Client: The target is the OCT domain of the GTPase Obg from Dictyoglomus thermophilum.

Target sequence: IQETKEGRVETEEIPEVIREKDLWILKDKKTESLANKLDLYNPQAFSYFSNYIKRRGIIKLINRAKVKDGEKIKIGDYIFKYNA

Starting nanobody: QLQLVESGGGLVQPGGSLRLSCEASGFDVRYVNTGWYRQAPGKQRELVAFILGRVRIRYADSVKGRFTISRDNAKNTVYLQMNSLRPEDTAIYYCAAVELTFFGPDYYWGKGTPVTVSS

The predicted pose of the binder on its target:
Amino acid sequence: IQETKEGRVETEEIPEVIREKDLWILKDKKTESLANKLDLYNPQAFSYFSNYIKRRGIIKLINRAKVKDGEKIKIGDYIFKYNA
Amino acid sequence: QLQLVESGGGLVQPGGSLRLSCEASGFDVRYVNTGWYRQAPGKQRELVAFILGRVRIRYADSVKGRFTISRDNAKNTVYLQMNSLRPEDTAIYYCAAVELTFFGPDYYWGKGTPVTVSS
């Protein structure tokens, strides 16, 4: 009965950035799914995606993870080069 | 650091063939979109053929069925096989690499290799 009140809602995902070997990985199903639906080399699609990840706090999350200049971040099927 | 060196351009008669090569250094062609653009005198640079990500290939409509892009991962080299060449294919052909960043795609260009299709 000494259970904490911190219940985890398994259906709701909190975005994470994790390090695997020589690559950072964004873990967020909604962001990954959106990226995979878009051609991010198209400027209009990129602008839409960029606004989405800004509003969802993904850019702030990446900054807090201390990703260094030139390191790679995987989001869905795409690999981004981080520019500090 | 990131370098692209084109070769294989030249003068060819209509209906002829050429094979362009682009040797890359400073990055791995498997993980950076690499391909070909061209620019005719007085015109904007245009997409010809591009390998997107790991598997997707895109061609300009004007070259479909005549041009084939391919990649040799061991040599870190991208090729453009150009068949059934026409005078309107005359241009400087540029190898290009595109890295996706959070500010958009960054383009890197070779010096270009001229192709002239003329009788």
């Amino acid at each position: 009965i000494q259970e904490t009140k911190e219940g985890r809602v398994e259906t709701e995902e909190i975005p994470e950035v994790i390090r695997e070997k020589d690559l950072w990985i964004l873990k967020d199903k909604k962001t990954e799914s959106l990226a995979n639906k878009l051609d991010l080399y198209n400027p209009q699609a990129f602008s839409y995606f960029s606004n989405y990840i800004k509003r969802r706090g993904i850019i702030k999350l990446i900054n807090r993870a201390k990703v260094k200049d030139g390191e790679k971040i995987k989001i869905g099927d795409y690999i981004f080069k981080y520019n500090a | 650091q990131l370098q692209l060196v084109e070769s294989g351009g030249g003068l060819v008669q209509p209906g002829g063939s050429l094979r362009l090569s682009c040797e890359a250094s400073g990055f791995d062609v498997r993980y950076v979109n690499t391909g070909w653009y061209r620019q005719a005198p007085g015109k904007q640079r245009e997409l010809v053929a591009f390998i997107l990500g790991r598997v997707r290939i895109r061609y300009a409509d004007s070259v479909k069925g005549r041009f084939t892009i391919s990649r040799d991962n061991a040599k870190n080299t991208v090729y453009l096989q150009m068949n059934s060449l026409r005078p309107e294919d005359t241009a400087i052909y540029y190898c290009a690499a595109v890295e996706l960043t959070f500010f958009g795609p960054d383009y890197y260009w070779g010096k270009g290799t001229p192709v002239t299709v003329s009788s």

Consultant: Every structure and every effect on binding discussed here is computed rather than measured.

Client: Numbering sequentially along each chain, what if the binder takes R to K at position 58, V to I at 98 and G to S at 104?

Consultant: V98 rests on target Y41, while R58 and G104 graze target D39 and F46, respectively. Predicted binding is essentially unchanged, so the starting sequence remains the working design. K58 forms a salt bridge with target D39, and the other two keep their contacts, for no net benefit.

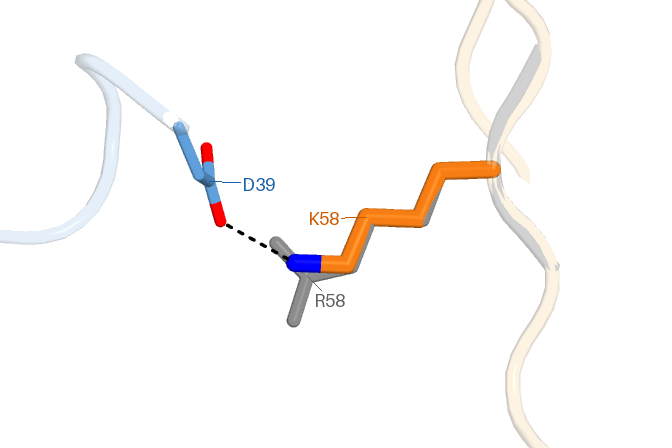
R to K at position 58 beside target D39, with the old side chain gray, the new one orange and target residues blue. The close-ups each come from a single predicted structure, whose polar contacts are dashed; the discussion ignores those that don't recur across predictions.

Client: What about N to I at position 33, L to I at 52, G to E at 104 and Y to R at 107?

Consultant: Only N33 has a firm contact, lying against target Y41 and hydrogen bonding to it. This variant is predicted to improve binding greatly and becomes the working design. Both isoleucines meet target Y41 and Y78, R107 hydrogen bonds to that Y41's backbone, and E104 has no lasting partner. Covering the two rings with nonpolar groups probably helps, though no single substitution can take the credit.

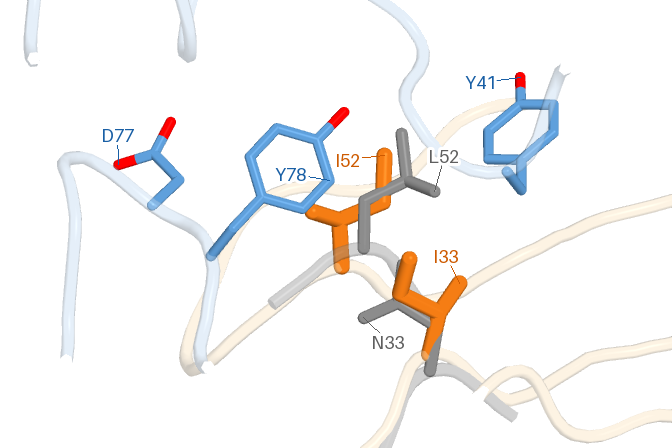
L to I at position 52 and N to I at 33, with target Y41, D77 and Y78.

Client: And R to Y at position 54, R to L at 56 and F to W at 102?

Consultant: R54 brushes target D77, R56 pairs with target D39 and D77, and F102 sits in a hydrophobic pocket of target I53, I59, I62, I73, I75, F80 and Y82. Binding is predicted to be severely impaired. Y54 reaches target K74 and I79, but L56 gives up the salt bridges, and W102 loses target I75 and F80. Tryptophan may fit the pocket poorly, although its effect is not isolated.

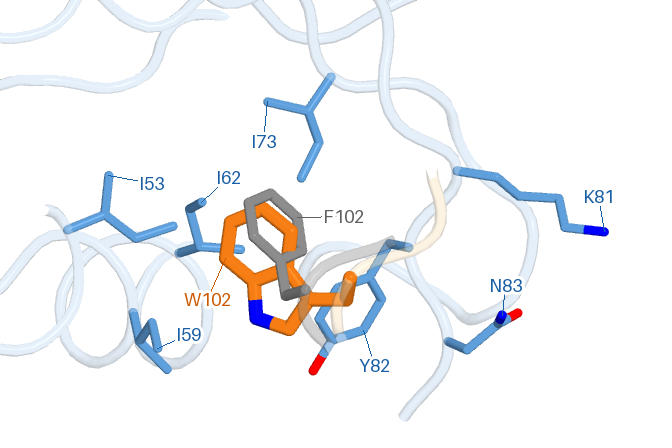
F to W at position 102 among target I53, I59, I62, I73 and Y82.

Client: How do I to A at position 52, G to N at 53 and L to M at 100 fare?

Consultant: I52 covers target Y41 and Y78, G53 skims target D77, and L100 nestles among target L40, F46, Y78 and F80. The set is predicted to impair binding sharply. N53 finds target I79, but A52 leaves both tyrosines and M100 loses target Y78. Uncovering that aromatic surface is a likely cost.

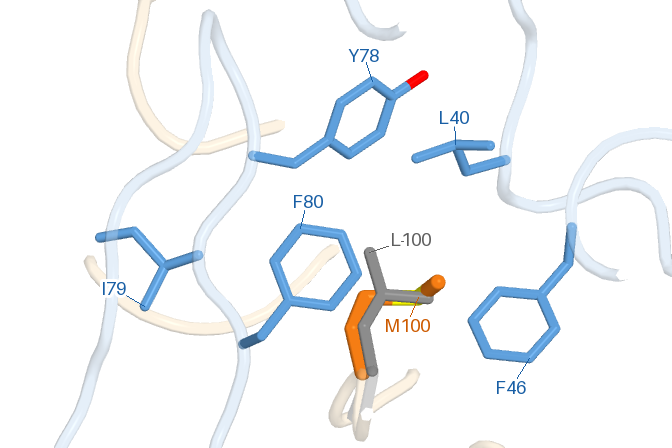
L to M at position 100, with target L40, F46, Y78 and F80.

Client: What does I to L at position 52 do alone?

Consultant: It replaces the isoleucine lying on target Y41 and Y78. Predicted binding holds steady, and I52 stays. Leucine reaches both rings plus target D39, suggesting that either aliphatic shape serves.

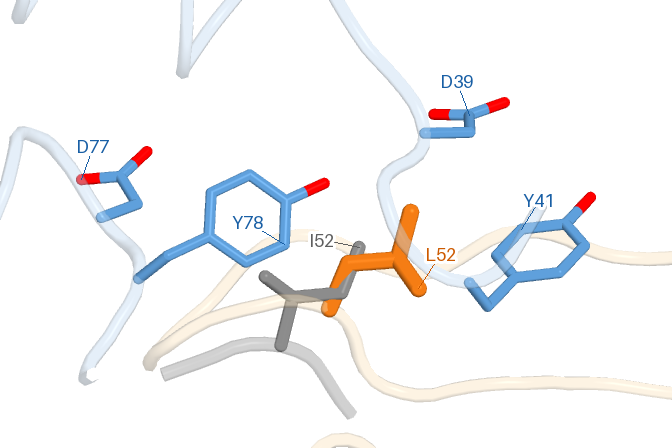
I to L at position 52 near target D39, Y41 and Y78.

Client: And P to A at position 105?

Consultant: P105 leans on target F46. The substitution is predicted to improve binding slightly and enters the working design. Alanine keeps that contact, binder F103 reaches target I59, and binder F102 gains a backbone hydrogen bond to target S50 while losing target I75. Removing proline's constraint may let the CDR3 loop settle better.

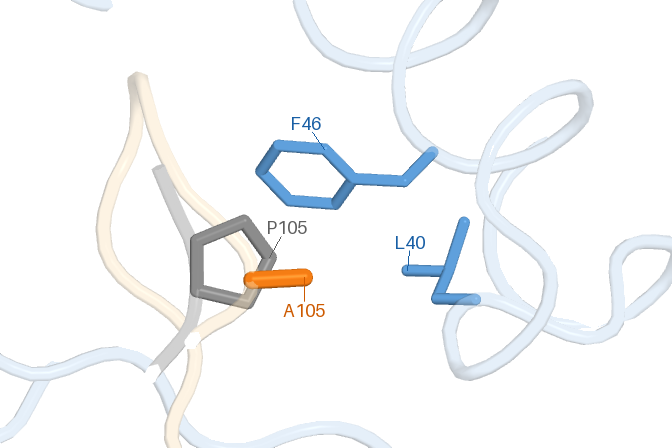
P to A at position 105 beside target L40 and F46.

Client: Suppose we make G to S at position 53, R to K at 58 and F to D at 103?

Consultant: G53 only skims target D77, R58 pairs with target D39, and F103 touches target I59. A small improvement in binding is predicted, so all three carry forward. S53 settles against target D77, K58 keeps the salt bridge, and D103 adds one with target K54. Binder F102 also regains target I75. Closer packing or the new charge pair could contribute.

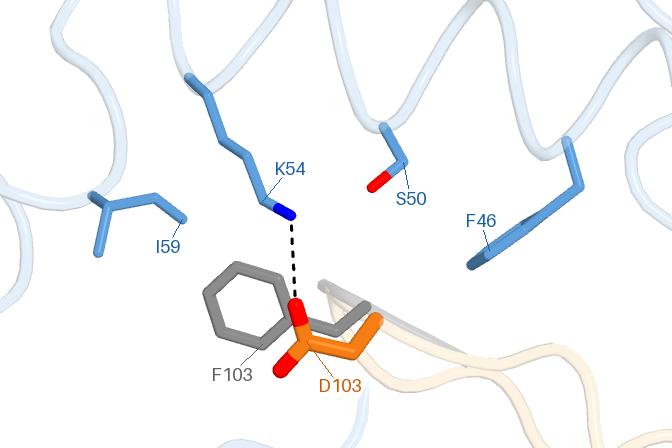
F to D at position 103, with target F46, S50, K54 and I59.

Client: What happens with D to Q at position 103?

Consultant: D103 holds that salt bridge to target K54. The substitution is predicted to leave binding about the same, and D103 stays. Glutamine merely grazes target F46 and N83, so the bridge seems dispensable, perhaps because water competes for those charges.

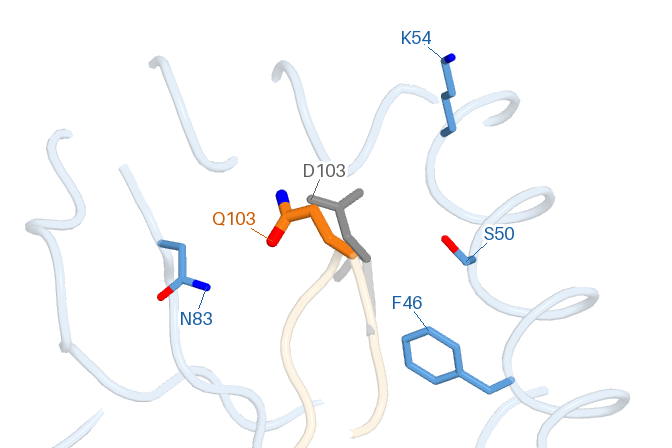
D to Q at position 103 near target F46, K54 and N83.

Client: And R to V at position 56?

Consultant: R56 hydrogen bonds to the target backbone at N36 and L38, lies against target Y78, and pairs with target D39 and D77. Predicted binding hardly moves, and the working design keeps R56. Valine touches only target D77, while binder L47 and K58 gain contacts with target Y41. Those may compensate, or arginine's network may barely repay the cost of shedding water.

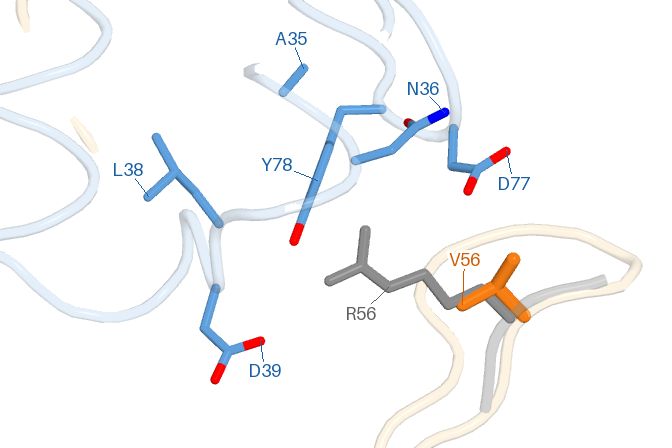
R to V at position 56, with target N36, L38, D39, D77 and Y78.

Client: What of Y to W at position 31, R to Y at 56 and L to F at 100?

Consultant: Y31 lies on target K72 and I79, R56 holds its polar network, and L100 meets target L40, F46, Y78 and F80. Together the substitutions are predicted to impair binding heavily. W31 trades target K72 for L23, and Y56 loses the network. F100 keeps leucine's partners, but binder I33, F50 and V98 all leave target Y41. Added bulk may pry that patch apart.

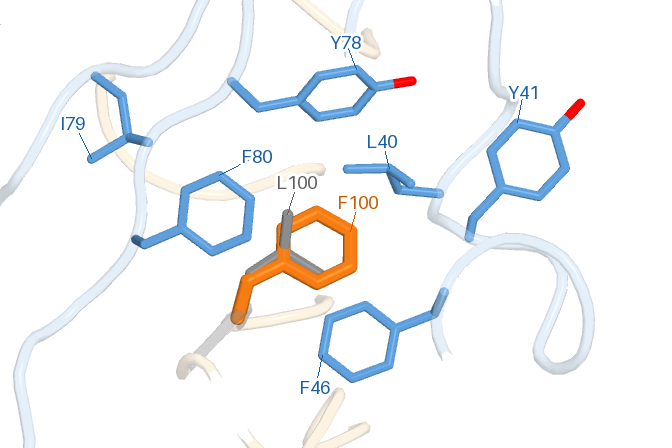
L to F at position 100 among target L40, Y41, F46, Y78 and F80.

Client: How about R to K at position 56, F to R at 102, D to Y at 103 and A to L at 105?

Consultant: R56 and D103 make salt bridges, F102 fills the pocket, and A105 touches target F46. The prediction is a large impairment of binding. The nanobody shifts, K56 and Y103 make only glancing contacts, and R102 moves out to target N63 and A84, although L105 spreads over target F46, F49, S50 and F80. The cost of burying a charge in a nonpolar pocket is a plausible cause.

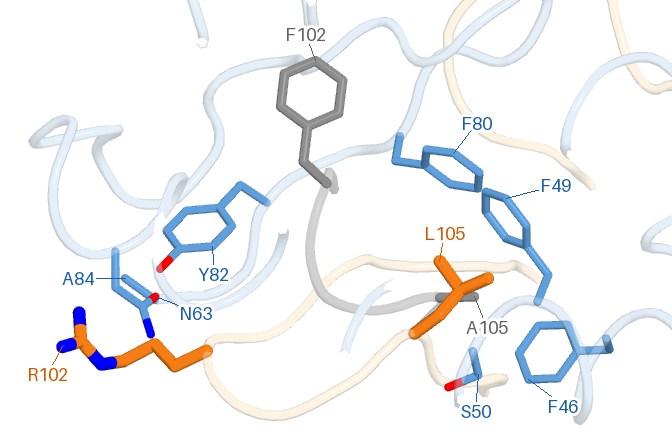
F to R at position 102 and A to L at 105, with target F46, F49, S50, N63, F80 and A84.

Client: And F to L at position 102, E to K at 104 and R to E at 107?

Consultant: F102 occupies the pocket, E104 brushes target F46, and R107 bonds to the backbone of target Y41. No appreciable change in binding is predicted, so the working design stands. L102 keeps every pocket contact except target I75, K104 stays peripheral, and E107 has no steady partner. Leucine appears to be an adequate filler, and the lost hydrogen bond looks optional.

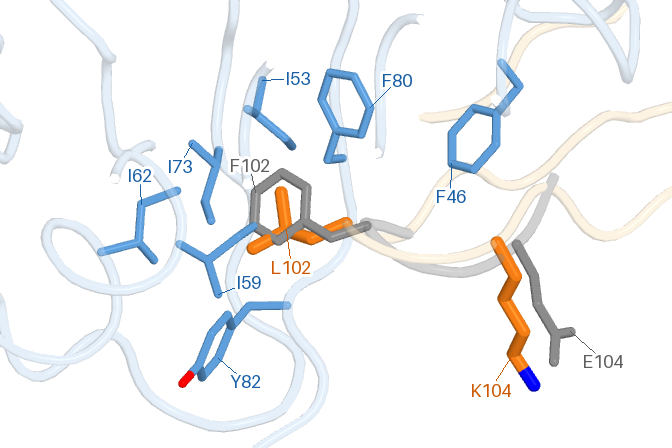
F to L at position 102 and E to K at 104, with target F46, I53, I59, I62, F80 and Y82.

Client: What about K to R at position 58?

Consultant: K58 pairs with target D39. The swap is predicted to be neutral for binding, and K58 stays. Arginine makes the same salt bridge, so either positive side chain seems suitable.

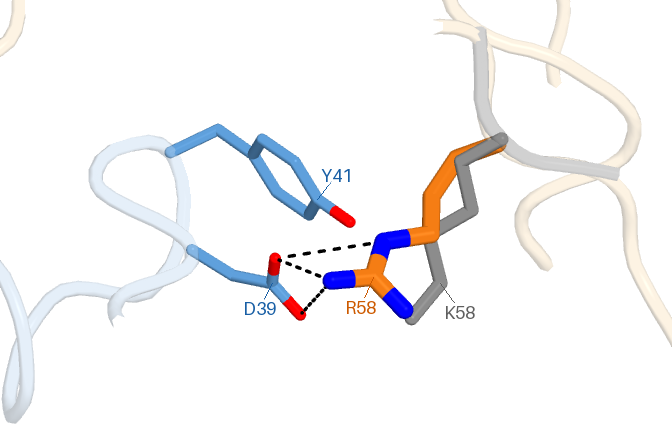
K to R at position 58 beside target D39 and Y41.

Client: Take I to L at position 52, V to R at 55, V to I at 98 and A to P at 105.

Consultant: I52 and V98 share target Y41, V55 grazes target D77, and A105 meets target F46. This combination is predicted to impair binding. L52 keeps only target Y78, R55 finds no stable partner, and I98 and P105 retain the old contacts. Binder F102 loses its bond to target S50. Restoring proline probably undoes the earlier small gain, but may not explain the whole loss.

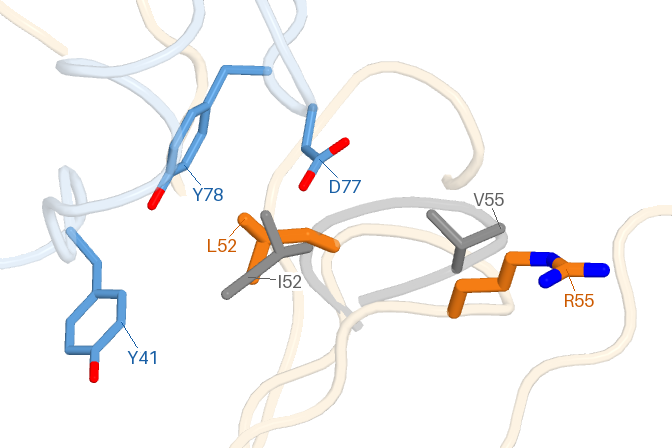
I to L at position 52 and V to R at 55 near target Y41, D77 and Y78.

Client: What follows from I to F at position 33, F to L at 102, A to M at 105 and R to I at 107?

Consultant: I33 spans target Y41 and Y78, F102 fills the pocket, A105 touches target F46, and R107 bonds to target Y41. Impaired binding is predicted. F33 trades target Y41 for I79, L102 misses target I73 and I75, M105 extends to target Y41 and P43, and I107 makes no lasting contact. Since L102 and the loss of R107 are tolerated in another variant, suspicion falls on the bulk at 33 and 105.

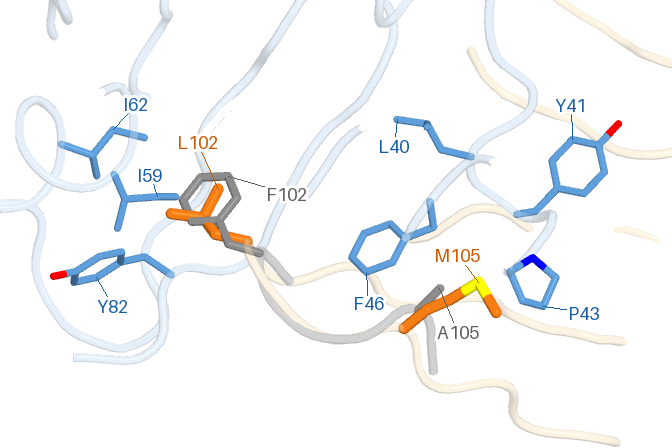
F to L at position 102 and A to M at 105, with target Y41, P43, F46, I59, I62 and Y82.

Client: And S to Y at position 53?

Consultant: S53 sits against target D77. Tyrosine is predicted to impair binding. It adds contacts with target K74 and I79, but binder R56 loses its bonds to target L38 and D39. The ring may displace the CDR2 loop, though valine's tolerance at 56 suggests those lost bonds are not the full explanation.

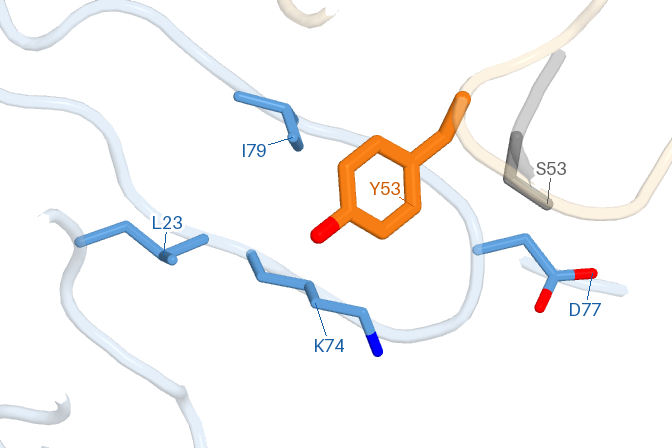
S to Y at position 53 beside target K74, D77 and I79.

Client: Which design comes out best?

Consultant: The working design carrying I33, I52, S53, K58, D103, E104, A105 and R107, which is predicted to bind far better than the start.

Final sequence: QLQLVESGGGLVQPGGSLRLSCEASGFDVRYVITGWYRQAPGKQRELVAFIISRVRIKYADSVKGRFTISRDNAKNTVYLQMNSLRPEDTAIYYCAAVELTFDEADRYWGKGTPVTVSS

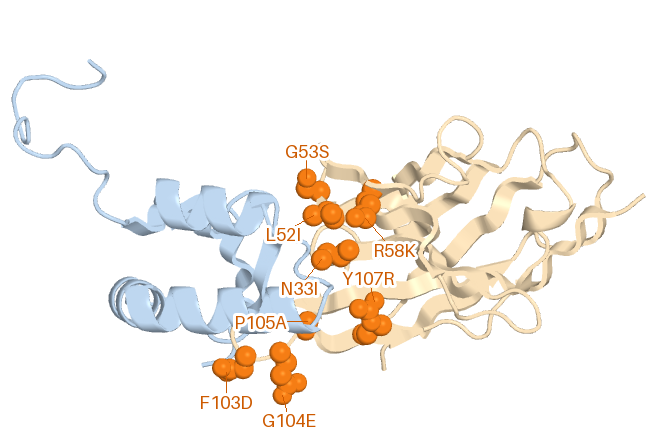
The final complex, with the target pale blue, the binder pale orange and side chains that differ from the start as orange spheres.

Client: So what does this target want from a binder?

Consultant: The predictions favor well-fitted hydrophobic side chains in three places. Target Y41 and Y78 suit isoleucine at binder position 33 and isoleucine or leucine at 52. Leucine at binder 100 covers target L40, F46, Y78 and F80 while its backbone bonds to that of target K81. The isoleucine-rich pocket suits phenylalanine at binder 102, with leucine apparently tolerated.

Around that core, small residues are favored: serine at binder 53 and alanine at 105. Either lysine or arginine serves at 58, and the salt bridges from 56 or 103 can be given up with little predicted effect. The predictions argue against tyrosine at 53 and, less certainly because the substitutions come in groups, against arginine or tryptophan at 102, aromatic rings at 33 or 100, and shrinking 52 to alanine.